# Shaping a minibinder against the Tdi1 C-terminal domain protein

The target is a Vibrionaceae protein containing the C-terminal domain of Tdi1, a type VI secretion immunity protein. Its binding site is a largely aromatic and aliphatic surface built from helices, strands and loops, with several acidic side chains alongside.

Target sequence: MKILYSGGLQIRSNHAQERLLNVNTFLDGELAFHNLYREVKASDFPIAQDCFGDQFFIRDNLVVKLNAETGDIDEFGCSWEQFLAWVDEDPIERLSIPNDLDLKVGQLLFAYPPFCTAEGNNACIKAIDGVELIRFHANFAKQINGE

Starting binder, 78 residues: MSKLEELMERLLEIGRENAEKNKNIFGDEGYPAWGEFLNFFEDIIKEAEELGLSDDEKDELRSLFKKMFSKEYYFKNQ

Modelled complex:
């Protein structure tokens, strides 16, 4: 595993003790992302996540990003190495890193209310158990997509 | 105003009310308020079905609702 930008980008491995950072947690069973999100393919490799729990996969050697709350897929059209270099040029902007981020291993940021509208969003942000957040977001995305 | 436009205005109104009602809520109190927001959206979609709106029109409502969760939108409007 590798944690960058104080938790702003969290890269999984197949040997991490923390289940949030172990790829095998999300490849099969109840937490497999292809079981949680209809737009995720079984062949998608869950390489990393950002601090808000959006997920990055390798699909056909290219990076795709899952919006965890909505289930939408953004295709970046670049390799993982190109993605890392791009993020490193301005990680705060490119990963939407909030001020003073310092996540503990196994945590992700829960935002409430949801990120909203032109009225100056009043979201509060709290670090919680990352797997719990993944379950919450997946269920929410299913509901808004009529699943 | 069309039926679709009326439902879109209701979504925006609910979003504003939810944001204002909950602007000082922190932590675990957020889970119930996300559920409340989802329930309002589900009611909007049910009403769109009853009014005979097309799948494309319902997708416009989903797209509007999804914008309320945009992290880029949040940070641009801070």
């Amino acid at each position: 595993m590798k944690i960058l930008y104080s938790g702003g980008l969290q890269i999984r491995s197949n040997h991490a003790q923390e289940r949030l950072l172990n790829v095998n947690t999300f490849l099969d069973g109840e937490l497999a992302f292809h079981n949680l999100y209809r737009e995720v393919k079984a062949s998608d490799f869950p390489i990393a996540q950002d601090c808000f729990g959006d997920q990055f996969f390798i699909r056909d050697n290219l990076v795709v990003k899952l919006n965890a709350e909505t289930g939408d897929i953004d295709e970046f059209g670049c390799s993982w190495e190109q993605f890392l270099a791009w993020v490193d040029e301005d990680p705060i902007e490119r990963l939407s890193i909030p001020n003073d981020l310092d996540l503990k291993v196994g945590q992700l940021l829960f935002a409430y209310p949801p990120f909203c509208t032109a009225e100056g969003n009043n979201a509060c942000i709290k670090a919680i158990d990352g797997v719990e957040l993944i379950r919450f977001h997946a269920n929410f995305a299913k509901q808004i997509n009529g699943e | 105003m069309s039926k679709l436009e009326e439902l879109m205005e209701r979504l925006l109104e609910i979003g504003r009310e939810n944001a204002e009602k909950n602007k000082n809520i922190f932590g675990d109190e957020g889970y119930p308020a996300w559920g409340e927001f989802l329930n309002f959206f589900e009611d909007i979609i049910k009403e769109a079905e009853e009014l005979g709106l097309s799948d494309d029109e319902k997708d416009e409502l989903r797209s509007l609702f999804k914008k309320m969760f945009s992290k880029e939108y949040y940070f641009k409007n801070q």

The binder's second and third helices cover target Phe110, Tyr112, Phe136, Phe140 and Ile144, while its first and fourth helices add further contacts. All structures here are computed, and every change in binding is a prediction rather than a measurement. Each variant is made from, and compared with, the best design so far, the incumbent.

## 1. Arg16Glu, Phe65Tyr, Tyr73Ile

Together, Arg16Glu, Phe65Tyr and Tyr73Ile are expected to reduce affinity, so the starting design stays. In it, Phe65 lies against target Phe140 and Ile144, Tyr73 meets target Cys116, and Arg16 has no consistent partner. The variant cannot be placed reliably. A hydroxyl may be unwelcome in the greasy surroundings of position 65, but the three edits cannot be separated.

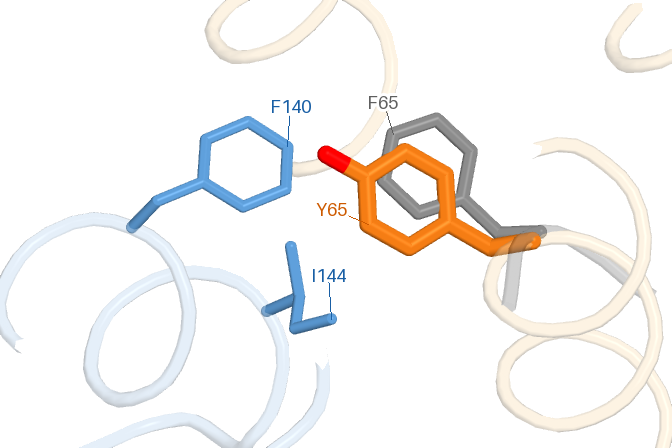
Phe65Tyr overlaid on the earlier pose near target Phe140 and Ile144, with the old side chain gray, the new one orange and target residues blue. Dashes in these pictures mark polar contacts in a single prediction; the text goes by what most predictions agree on, which may be fewer bonds.

## 2. Leu38Glu, Phe65Ile

Leu38Glu with Phe65Ile is also expected to reduce affinity, and both are dropped. The original side chains converge from helices 2 and 3 on target Phe140 and Ile144, with Leu38 also reaching target Gln143. No dependable pose emerges; plausibly, a carboxylate and a smaller hydrophobe make a poor cover for this nonpolar patch.

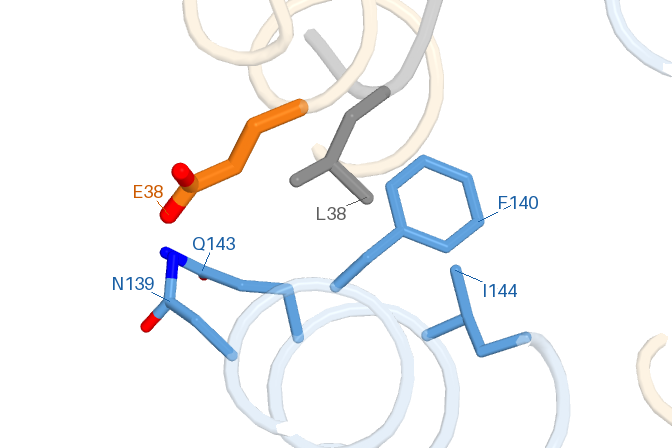
Leu38Glu overlaid on the earlier pose, beside target Phe140, Gln143 and Ile144.

## 3. Lys66Phe, Lys71Thr

Reduced affinity is predicted for Lys66Phe and Lys71Thr, so the lysines remain. Lys66 forms a salt bridge with target Asp72 and a hydrogen bond with target Asn145, while Lys71 pairs with target Asp54 and Glu69. The variant's placement is uncertain, but neither replacement offers these acids a positive charge, a likely cost.

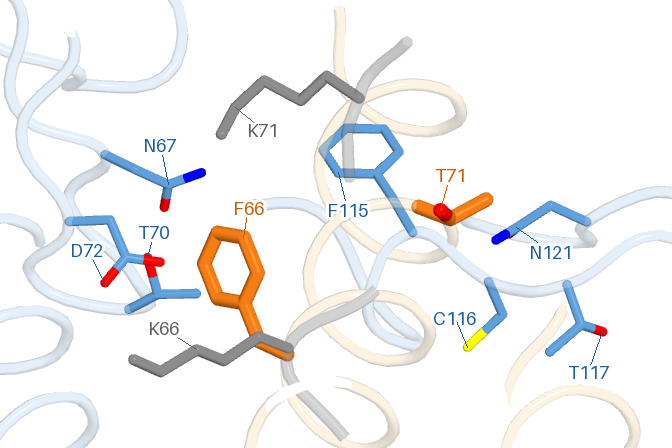
Lys66Phe and Lys71Thr superposed on the earlier pose, with target residues including Thr70, Asp72 and Phe115.

## 4. Trp34Met, Gly35Gln

Trp34Met and Gly35Gln are expected to enhance affinity, and both enter the incumbent. Methionine keeps the tryptophan's contacts with target Phe110, Tyr112, Phe136 and Phe140 and adds Pro113, giving up target Glu69, His137 and a hydrogen bond to the Ala111 backbone. Gln35 only grazes target Gln143. A flexible side chain may settle more easily among the rings, and glutamine generally supports a helix better than glycine; either could contribute.

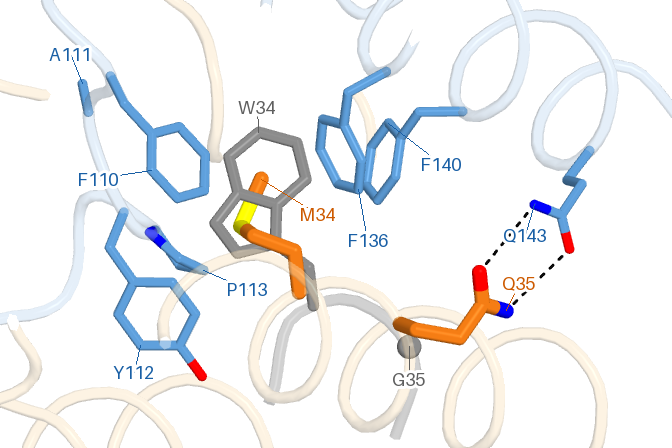
Trp34Met and Gly35Gln among target Phe110, Tyr112, Phe136, Phe140 and Gln143.

## 5. Asn22His, Phe37Lys

The pairing of Asn22His with Phe37Lys is expected to reduce affinity and is set aside. In the incumbent, Asn22 rests on target Tyr112, while Phe37 makes no lasting contact across the interface. With no trustworthy model of the variant, the contacts explain little, though lysine might disturb hydrophobic packing around helix 2.

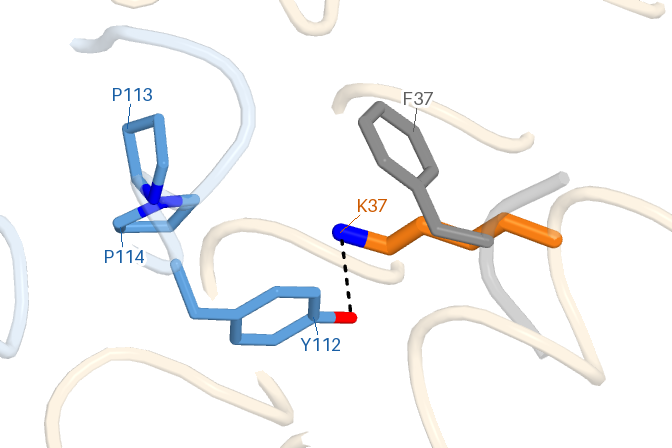
Phe37Lys near target Tyr112, Pro113 and Pro114.

## 6. Asn22Phe, Phe69Ile

Enhanced affinity is predicted for Asn22Phe with Phe69Ile, and both carry forward. The binder shifts on the target. Position 22 trades target Tyr112 for Phe115, and Ile69 keeps target Phe140 while releasing Pro113. Elsewhere, binder Phe26 gains target Ala123, and binder Met34 loses target Phe136. The benefit may come from this overall reseating, and neither edit can claim it alone.

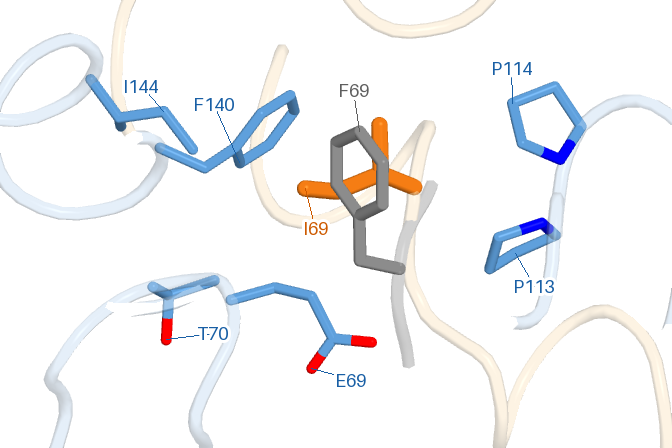
Phe69Ile with target Pro113, Pro114, Phe140 and Ile144.

## 7. Phe26Ser, Asp28Met, Lys66His

Phe26Ser, Asp28Met and Lys66His are expected to reduce affinity sharply, leaving the incumbent in place. They replace a ring lying on target Ala123 and the binder's halves of two salt bridges, Asp28 to target Lys126 and Lys66 to target Asp72. No convincing pose is found. Histidine, shorter and mostly neutral, is probably a poor stand-in for lysine.

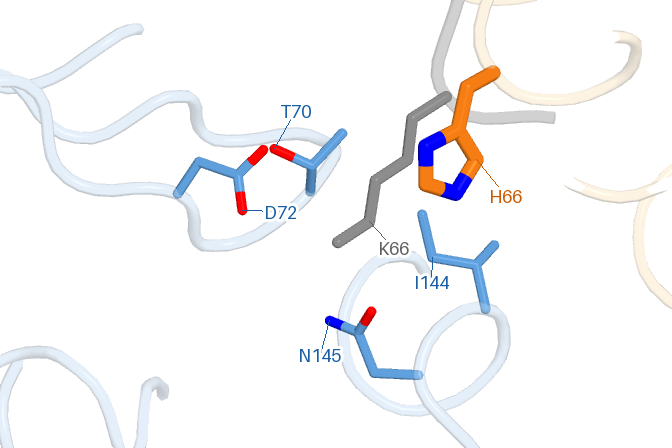
Lys66His beside target Thr70, Asp72, Ile144 and Asn145.

## 8. Leu38Ser, Glu42Tyr, Arg62Ile

A large reduction in affinity is expected from Leu38Ser, Glu42Tyr and Arg62Ile, and none is kept. Leu38 covers target Phe140 and Gln143, Glu42 brushes that same glutamine, and Arg62 hydrogen-bonds to the backbone of target Ile144. The new arrangement is unresolved, but serine would offer little nonpolar surface, and an isoleucine side chain cannot make that bond.

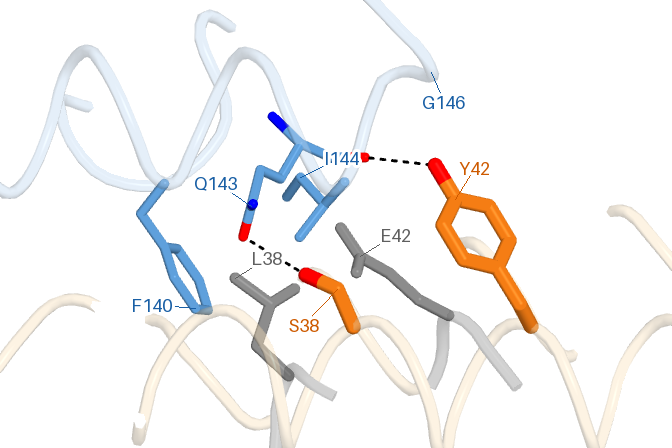
Leu38Ser and Glu42Tyr near target Phe140, Gln143 and Ile144.

## 9. Tyr31Trp, Lys66Gln

Tyr31Trp plus Lys66Gln is expected to reduce affinity greatly, so the incumbent stands. Tyr31 fits among target Phe110, Ile128 and Phe136, where an indole may be too bulky. Glutamine at 66 can still hydrogen-bond but has no charge to pair with target Asp72. Both explanations are tentative, since the variant does not dock reliably.

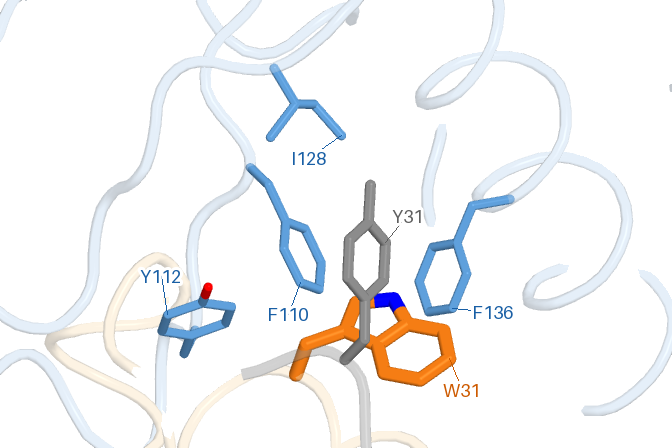
Tyr31Trp laid over the earlier pose, among target Phe110, Tyr112, Ile128 and Phe136.

## 10. Phe22Leu, Ser70Met

With Phe22Leu and Ser70Met, predicted affinity is much reduced, and the pair is discarded. Phe22 leans on target Phe115, while Ser70, in a binder loop, just reaches target Pro113. The variant has no well-defined binding position. Losing the ring or crowding the loop could be responsible, but the contacts do not say which.

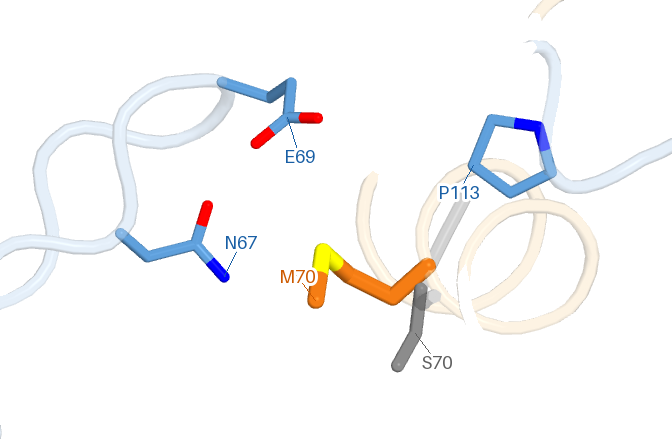
Ser70Met superposed on the earlier pose, near target Asn67, Glu69 and Pro113.

## 11. Phe65Tyr, Tyr74Trp

Phe65Tyr, now with Tyr74Trp, is expected to reduce affinity, and neither is adopted. Tyr65 retains target Phe140 and Ile144. Trp74 keeps target Cys116 but exchanges Pro113 and Pro114 for Phe115, Thr117 and Gly120. Binder Glu72 gains a salt bridge to target Lys65, yet also approaches the like-charged target Asp54, and binder Phe41 loses target Ile144. These rearrangements, or the hydroxyl at 65, may outweigh the new packing.

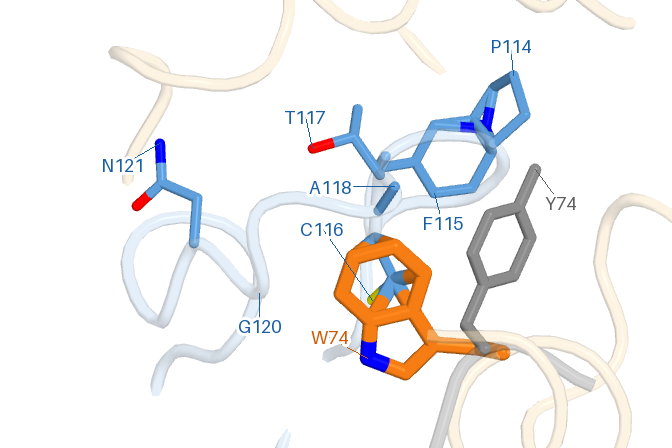
Tyr74Trp with target Pro114, Phe115, Cys116, Thr117 and Gly120.

## 12. Ala19Ile, Phe22Ile, Gln78Phe

Ala19Ile, Phe22Ile and Gln78Phe are expected to reduce affinity severely and go no further. Ile19 makes fuller contact with target Phe115 than alanine does, while position 22 leaves that ring for target Tyr112 and Pro113. Position 78 has no stable partner before or after. These modest changes do not account for so large a predicted loss.

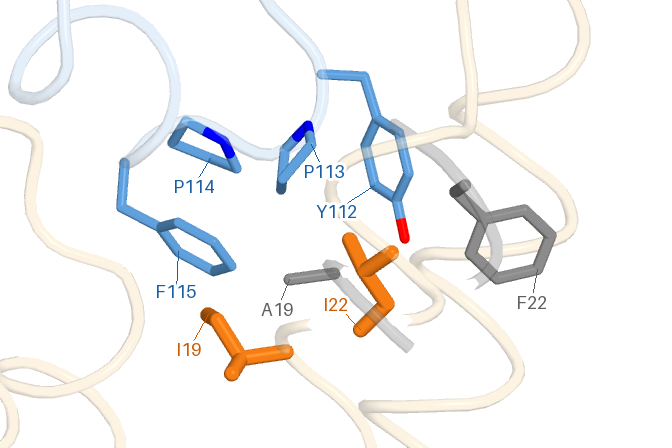
Phe22Ile and Ala19Ile beside target Tyr112, Pro113, Pro114 and Phe115.

## 13. Asn18Glu, Gly30Tyr, Glu42Leu

The combination of Asn18Glu, Gly30Tyr and Glu42Leu is expected to enhance affinity and becomes the incumbent. Where glycine scarcely meets the target, Tyr30 lies against target Phe110, Cys124 and Lys126 and hydrogen-bonds to the backbone of target Ala123. Leu42 settles onto target Gln143, and Glu18 makes no persistent contact. Binder Lys23 also gains a salt bridge with target Glu119. Broader coverage by helix 2 is a plausible reason, although the result belongs to all three edits.

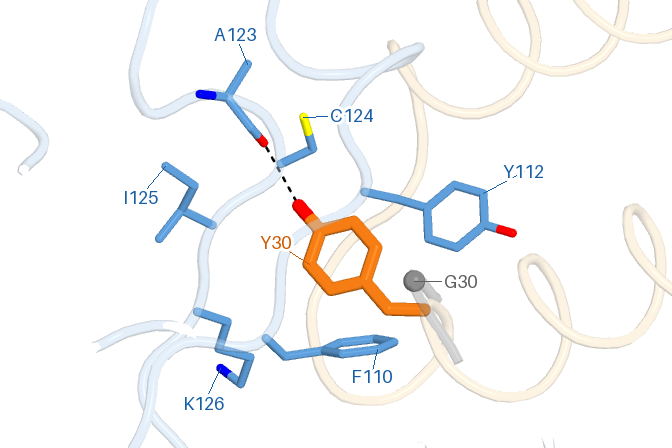
Gly30Tyr with target Phe110, Ala123, Cys124 and Lys126.

## 14. Phe22Asn, Tyr31Phe

Affinity is expected to be enhanced by Phe22Asn and Tyr31Phe, and both are retained. Phe22 by now only skims target Phe115, whereas the restored asparagine sits against it. Phe31 keeps target Phe110, Ile128 and Phe136 and adds Leu133, suggesting that this nonpolar pocket suits a plain ring. Binder Phe75 picks up target Ala111, while binder Lys23 loses its salt bridge. Neither edit is tested alone.

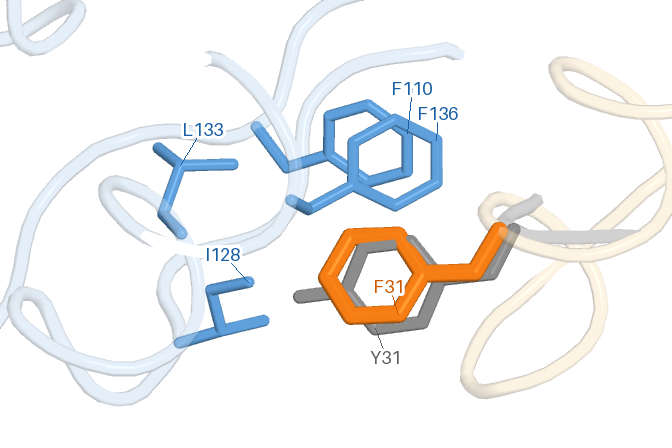
Tyr31Phe among target Phe110, Ile128, Leu133 and Phe136.

## 15. Arg62His, Ile69Val

Arg62His and Ile69Val are expected to reduce affinity, so the incumbent is unchanged. Histidine preserves the hydrogen bond to the backbone of target Ile144. Valine, one carbon smaller, holds target Phe140 but no longer reaches Tyr112, and binder Lys66 loses its hydrogen bond to target Asn145. A looser fit along helix 3 would be consistent with this.

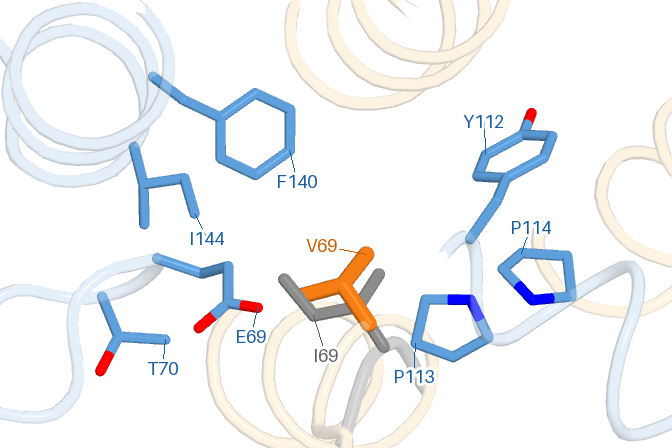
Ile69Val near target Tyr112, Pro113, Phe140 and Ile144.

## 16. Glu18Asn, Ala33Ser

The prediction for Glu18Asn with Ala33Ser is reduced affinity, and both are left behind. Asn18 forms a hydrogen bond to target Tyr112, replacing a glancing contact with Phe115. Ser33 loses alanine's packing against target Phe115 and only brushes Tyr112. The new hydrogen bond may not repay the loss of a small nonpolar, helix-favoring residue.

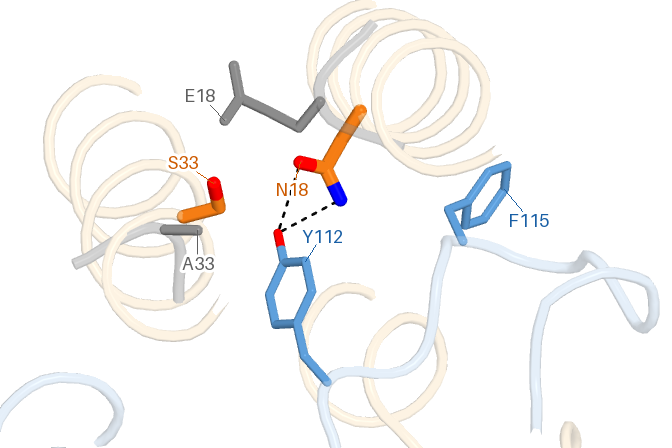
Glu18Asn and Ala33Ser beside target Tyr112 and Phe115.

## 17. Lys23Asp, Phe75Leu

Lys23Asp and Phe75Leu are expected to leave affinity about the same, and the incumbent is kept. Position 23 gives up only a faint contact with target Phe115. Phe75 nestles against target Phe52, Ala111 and Ile125, whereas leucine merely grazes Ser96. Binder Glu18 and Phe26 both gain contacts with target Tyr112, which may compensate, or the ring may contribute less than its packing suggests.

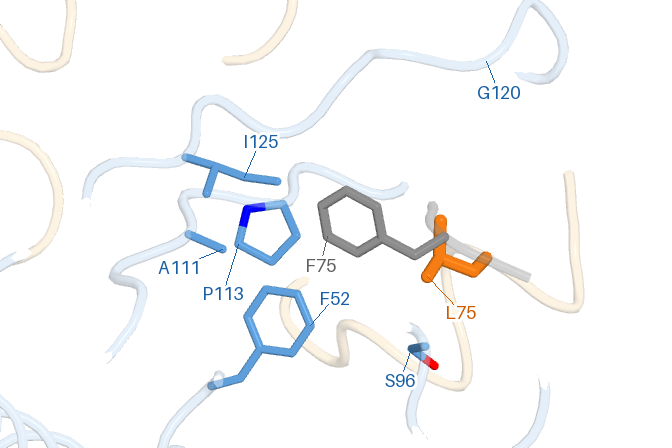
Phe75Leu with target Phe52, Ser96, Ala111 and Ile125.

## The resulting design

The best design overall is variant 14, whose predicted affinity is greatly enhanced over the start. It carries Asn18Glu, Gly30Tyr, Tyr31Phe, Trp34Met, Gly35Gln, Glu42Leu and Phe69Ile, with position 22 back at asparagine, and its interface is modelled with confidence.

Final sequence: MSKLEELMERLLEIGREEAEKNKNIFGDEYFPAMQEFLNFFLDIIKEAEELGLSDDEKDELRSLFKKMISKEYYFKNQ

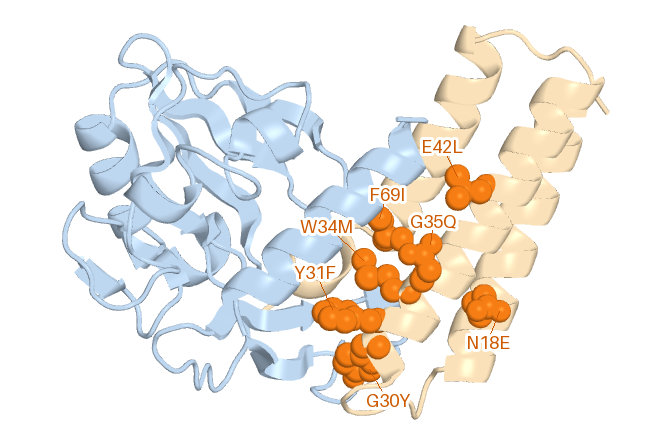
The final complex, with the target pale blue, the binder pale orange and side chains that differ from the start as orange spheres.

## What this target wants from a binder

The predictions favor a broad, mostly hydrophobic face on helix 2. Tyr30 supplies a ring and hydrogen bonds to the target backbone, Phe31 fills the pocket by target Ile128 and Leu133, and flexible Met34 lies among the target's aromatics. Small Ala33 and aromatic Phe37 cover the target's Tyr112 to Phe115 stretch. Leu38 covers target Phe140 and Ile144, while polar Gln35 and nonpolar Leu42 engage target Gln143.

On helices 3 and 4, they favor Phe65 and Ile69 against target Phe140, a hydrogen-bond donor at 62, and lysines at 66 and 71 facing target Asp72, Asp54 and Glu69. Binder positions 23 and 75 appear more tolerant, and position 22 shows no simple preference.

Because every variant combines edits, the cautions are inferences. The predictions favor keeping charged or small polar groups out of position 38, avoiding tryptophan at 31 and a hydroxyl at 33 or 65, going no smaller than isoleucine at 69, and preserving the positive charges that meet the target's acids.